Engineer: The target is an mRNA interferase from the Terrabacteria group: MRRGEIRWADLDPGRGAESNKRRPAVIVSNDGANTTAARLGRGVITVVPVTSNIDRVYPFQVLLPSATTGLAHDSKAQAEQVRSIAGERVGSLIGTVTGVQLAALDEALRLHLAL

The starting binder is: DNLDKILKIIRDLIKKVEKTSDPETMERLLMKLYDMLVEFMRRIAKMKKKKKGKKKRRRYIRDLAYLNIKIIRLYRRYARRNQ

Analyst: All structures and binding effects here are computed predictions, not measurements.

Engineer: In the first trial, is Met41Leu+Ala65Lys+Ile69Thr a tighter or looser binder?

Analyst: Looser, by prediction, so the starting design stays the parent. Binder Leu41, in helix 2, keeps methionine's contacts with target Leu63, Pro65 and Asp74. In helix 3, Lys65 trades target Val100 for Thr68 and Gln101, while Thr69 hydrogen-bonds to Val100's backbone but loses Ala103. Polar side chains may suit this nonpolar patch poorly, though no mutation is isolated.

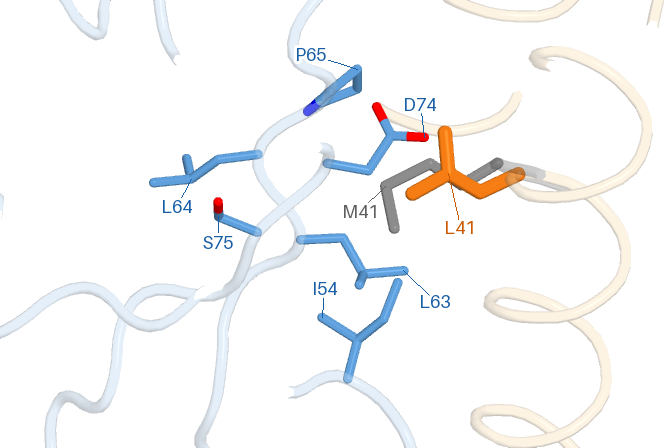
Met41Leu near target Leu63, Pro65 and Asp74, with the old side chain gray, the new orange and target residues blue. Each close-up shows one of several predicted models, with close polar atoms joined by dashes; only those that persist from model to model count as bonds in the text.

Engineer: Is Leu37Ile+Met41Ile a stronger binder?

Analyst: No, it is predicted to be much weaker. In helix 2, Ile37 still meets target Leu63, but Ile41 loses Pro65, and binder Val38 and Leu64 also lose packing there. Isoleucine branches close to the backbone, which may fit this surface badly.

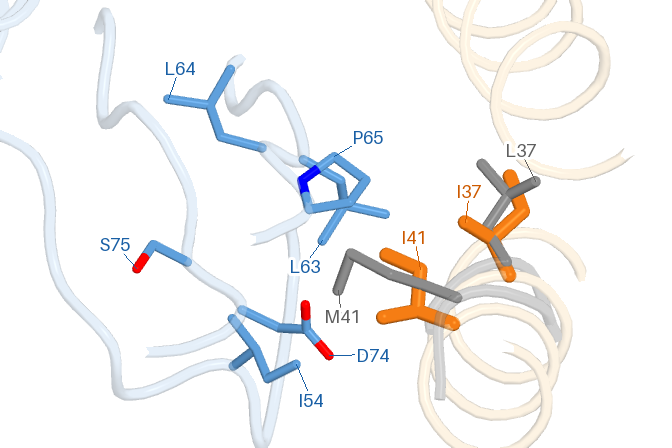
Leu37Ile+Met41Ile near target Leu63, Pro65 and Asp74.

Engineer: How does Met41Leu+Arg73Tyr affect recognition of the target?

Analyst: Predicted recognition suffers. Leu41 again preserves its contacts, but in helix 3, Arg73's salt bridge with target Glu107 disappears and tyrosine finds no lasting partner. The lost charge pair is the likelier cause.

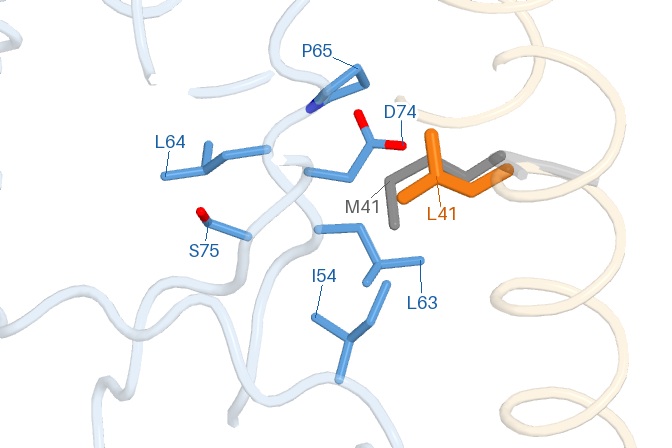
Met41Leu near target Leu63, Pro65 and Asp74.

Engineer: Does Phe40Leu+Ile69Leu retain, exceed or fall short of the parent's binding?

Analyst: It exceeds it in the model and becomes the parent. Position 40, in helix 2, has no stable target contact either way. Leu69 covers target Val100, Ala103 and Ala104 as isoleucine does, and binder Ile72 gains Ala104. Leucine favors helices and may fit better, but either mutation could be responsible.

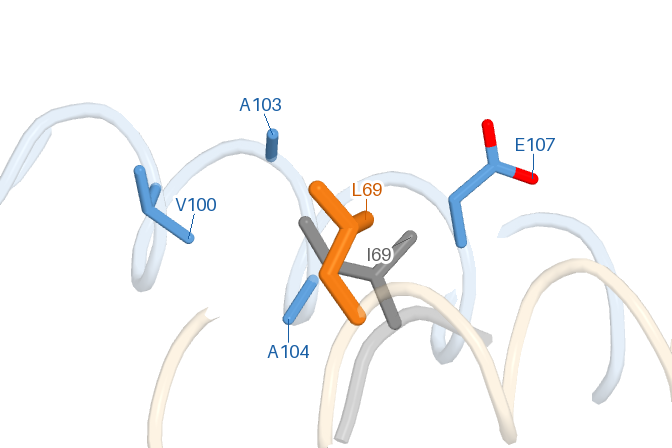
Ile69Leu beside target Val100, Ala103, Ala104 and Glu107.

Engineer: What happens to binding with Tyr34Phe+Met41Leu+Asn68Gln?

Analyst: Predicted binding increases, and all three mutations carry into the new parent. Phe34, in helix 2, stays against target Val57 and Pro59 but gives up Tyr58 and a hydrogen bond to Gln61's backbone. Gln68, in helix 3, keeps asparagine's bond to the target Leu63 backbone and adds packing against Val62 and Leu63, so its extra length may help. Leu41's contacts are unchanged, and its presence in two weaker variants evidently doesn't rule it out.

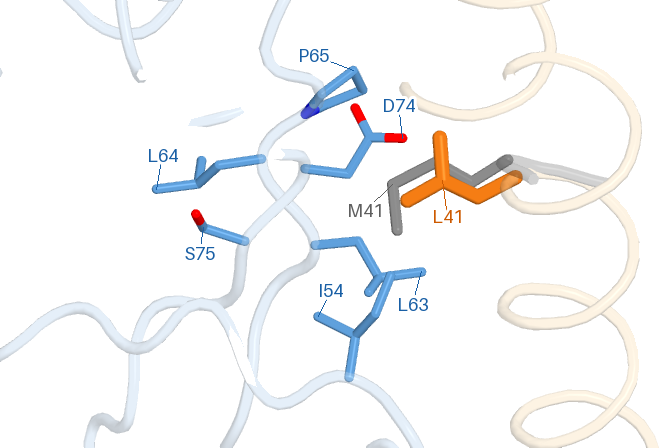
Met41Leu near target Leu63, Pro65 and Asp74.

Engineer: Does Asp35Asn+Leu64Ile+Gln83His improve or worsen binding?

Analyst: It worsens predicted binding sharply. Asn35, in helix 2, loses aspartate's salt bridge with target Arg56. Ile64, in helix 3, loses a faint contact with target Leu63, and terminal residue 83 has no steady partner before or after. These changes don't clearly explain so large a drop.

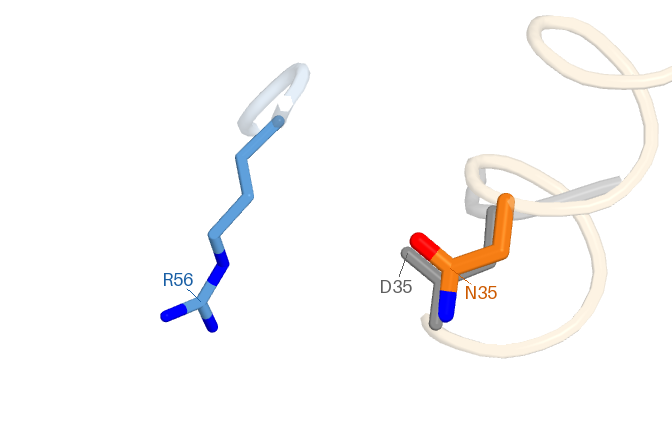
Asp35Asn beside target Arg56.

Engineer: Is Ala45Ser+Tyr66Glu+Arg77Lys tighter or looser than the parent?

Analyst: Neither; predicted affinity is similar, so the parent stays. Ser45, in helix 2, turns a glancing contact with target Asp74 into a hydrogen bond. In helix 3, Glu66 loses most of tyrosine's contact with target Val100, while position 77 stays unengaged. The effects may be small or may cancel.

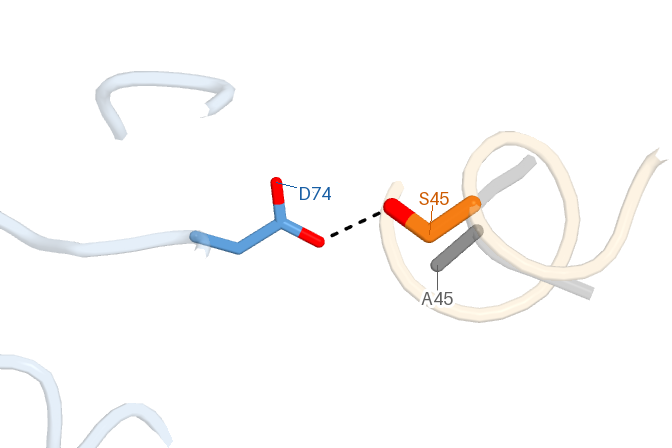
Ala45Ser beside target Asp74.

Engineer: Does Phe34Met+Ile72Met+Arg73Glu bind more strongly?

Analyst: No, the prediction is weaker. Met34 adds target Tyr58, and Met72, in helix 3, trades Ala104 for Pro59, Phe60 and Ala108. But Glu73 loses the salt bridge and puts a negative charge near target Glu107, which plausibly outweighs the added packing.

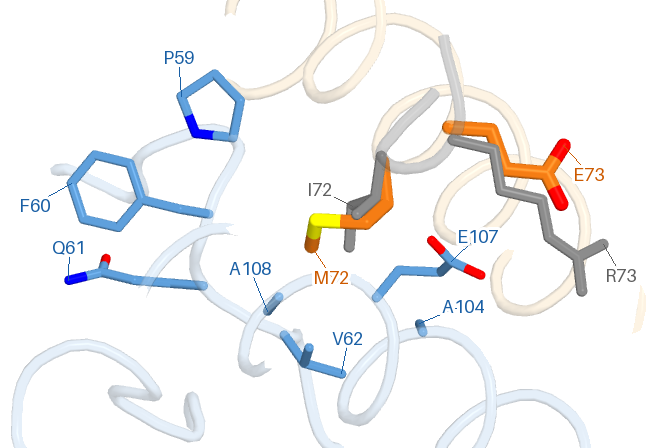
Ile72Met+Arg73Glu with target Pro59, Phe60, Ala104, Glu107 and Ala108.

Engineer: What does Arg57Pro+Leu69Pro+Arg76Trp do to recognition?

Analyst: It suffers badly in the model. All three lie in helix 3, which prolines probably distort, since they lack a backbone hydrogen-bond donor. Pro57 loses a marginal contact with target Ala67, and Pro69 loses Ala103. Trp76 keeps only target Leu111, giving up arginine's Glu107 salt bridge and Leu115 backbone bond. Binder Arg73 loses its bridge too.

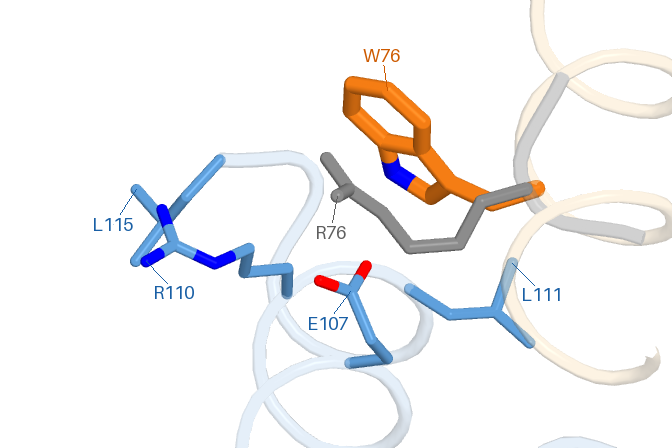
Arg76Trp with target Glu107, Arg110, Leu111 and Leu115.

Engineer: Does Asp35Gln+Arg57His match, exceed or fall short of the parent?

Analyst: It roughly matches predicted binding and isn't kept. Gln35 exchanges the salt bridge with target Arg56 for a hydrogen bond to Asp55's backbone, while His57, like arginine, just grazes Ala67. The bridge looks replaceable, so its loss alone may not explain the drop in the Asp35Asn trial.

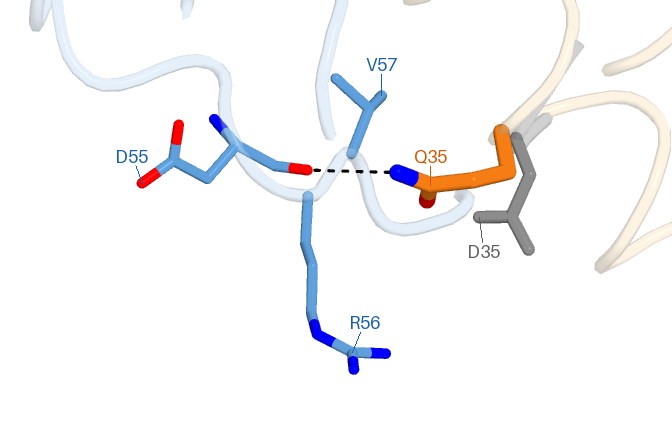
Asp35Gln beside target Asp55, Arg56 and Val57.

Engineer: What happens with Arg57Lys+Ile72Met+Tyr75Ser?

Analyst: Modelled binding decreases. Lys57 leaves target Ala67, and Met72 trades Glu107 for Val62 and Ala108. In helix 3, Tyr75's ring rests on target Pro59 and Leu111, which small Ser75 scarcely reaches. Uncovering that nonpolar surface probably costs something, though Met72 now appears in two weaker variants.

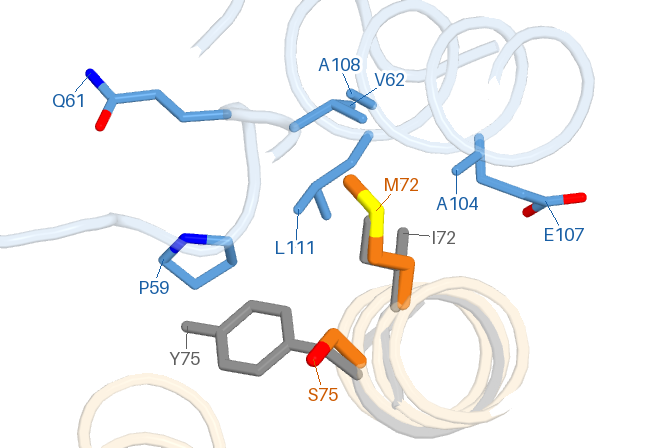
Ile72Met+Tyr75Ser with target Pro59, Val62, Ala104, Ala108 and Leu111.

Engineer: Does Leu64Tyr+Gln68Met help or hurt?

Analyst: It hurts predicted binding greatly. Tyr64 lies against target Leu63 and Pro65, making more contact than leucine. Met68 retains target Val62 and Leu63 but cannot replace glutamine's hydrogen bond to the Leu63 backbone. That may leave a backbone group unpaired, or tyrosine may crowd the site.

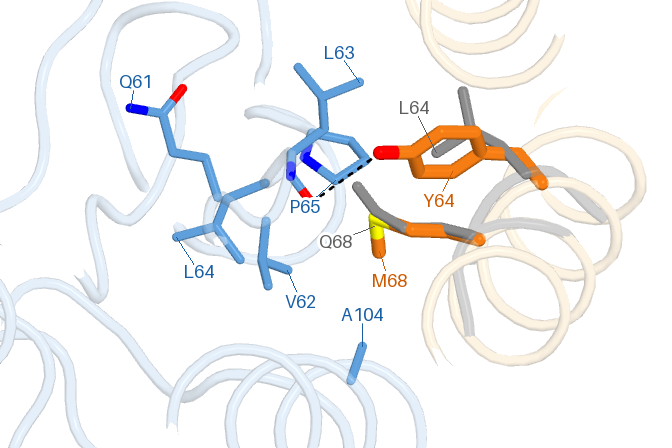
Leu64Tyr+Gln68Met with target Val62, Leu63 and Pro65.

Engineer: Is Val38Ile+Lys48Arg tighter or looser?

Analyst: Neither, by prediction, and the parent stays. Ile38, in helix 2, keeps target Val57 and swaps Leu63 for Arg56, while binder Arg42 loses its salt bridge to target Asp55. Loop residue 48 has no lasting contact either way. Position 38 seems to tolerate a slightly larger hydrophobic group.

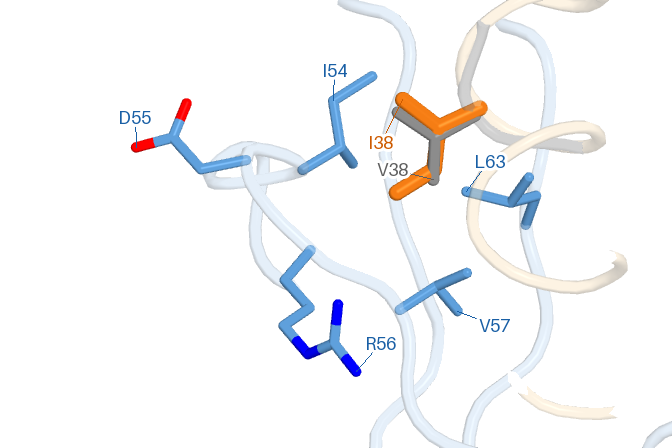
Val38Ile with target Arg56, Val57 and Leu63.

Engineer: Is Leu41Arg+Gln68Val+Ile72Asn stronger?

Analyst: No, it is predicted to be far weaker, and it docks differently. Arg41 abandons the target's Leu63 patch for Glu107, Arg110 and Leu115. Val68 loses the bond to Leu63's backbone, and Asn72 leaves Ala104 and Glu107 to bond with Pro59's backbone. Replacing two hydrophobic anchors and a hydrogen-bonding residue together probably undermines the original pose.

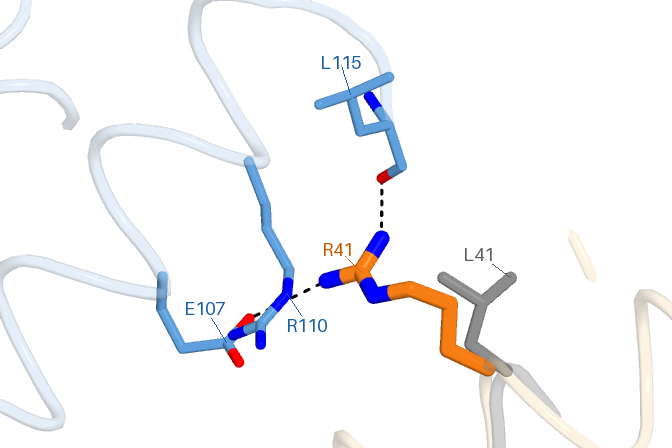
Leu41Arg with target Glu107, Arg110 and Leu115, the old binder overlaid on the new pose.

Engineer: How does Arg73His+Tyr75Gln+Arg76Thr affect recognition?

Analyst: Predicted recognition falls steeply. Gln75 still meets target Pro59 and Leu111, but His73 and Thr76 hardly reach Glu107. Both salt bridges vanish, along with the bond to target Leu115's backbone. This again suggests that long, positive side chains belong here.

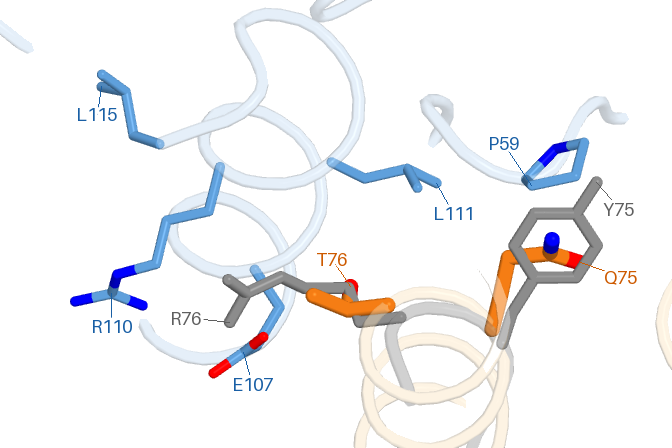
Tyr75Gln+Arg76Thr with target Pro59, Glu107, Leu111 and Leu115.

Engineer: Does Thr25Lys+Ala45Ser retain, exceed or fall short of the parent's binding?

Analyst: It retains it in the model, so the parent stands. Position 25, in helix 2, makes no stable target contact with either residue. Ser45 again hydrogen-bonds to target Asp74 without evident gain, perhaps because water serves that aspartate equally well.

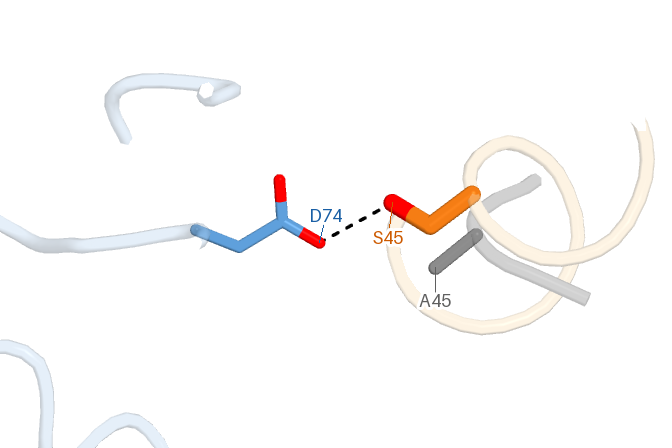
Ala45Ser beside target Asp74.

Engineer: Which design is best overall?

Analyst: The one carrying Tyr34Phe+Phe40Leu+Met41Leu+Asn68Gln+Ile69Leu, predicted to bind better than the start through a confidently modelled interface: DNLDKILKIIRDLIKKVEKTSDPETMERLLMKLFDMLVELLRRIAKMKKKKKGKKKRRRYIRDLAYLQLKIIRLYRRYARRNQ

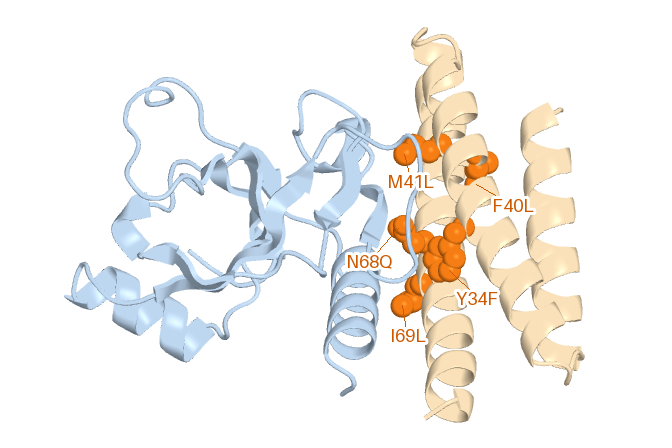
The final complex, with the target pale blue, the binder pale orange and side chains that differ from the start as orange spheres.

Engineer: What does this target want from a binder?

Analyst: The predictions favor hydrophobic cover from two helices, though the mutations come in groups and individual roles are inferred. Binder Phe34, Val38 and Leu41 cover target Val57, Pro59, Leu63 and Pro65. Binder Leu69 and Ile72 cover the target helix around Val100 and Ala104, and Tyr75 spans Pro59 and Leu111.

They also favor a few well-placed polar groups: binder Gln68 bonding to target Leu63's backbone, and binder Arg73 and Arg76 pairing with target Glu107, with Arg76 also reaching Leu115's backbone. Binder positions 35, 38 and 45 allow some variation.

They argue against prolines in helix 3, polar replacements for the hydrophobic anchors, losing the hydrogen bond at 68 and removing either arginine. Both replacements tried for binder Leu64 also appear in much poorer designs, so leucine is the safer choice there.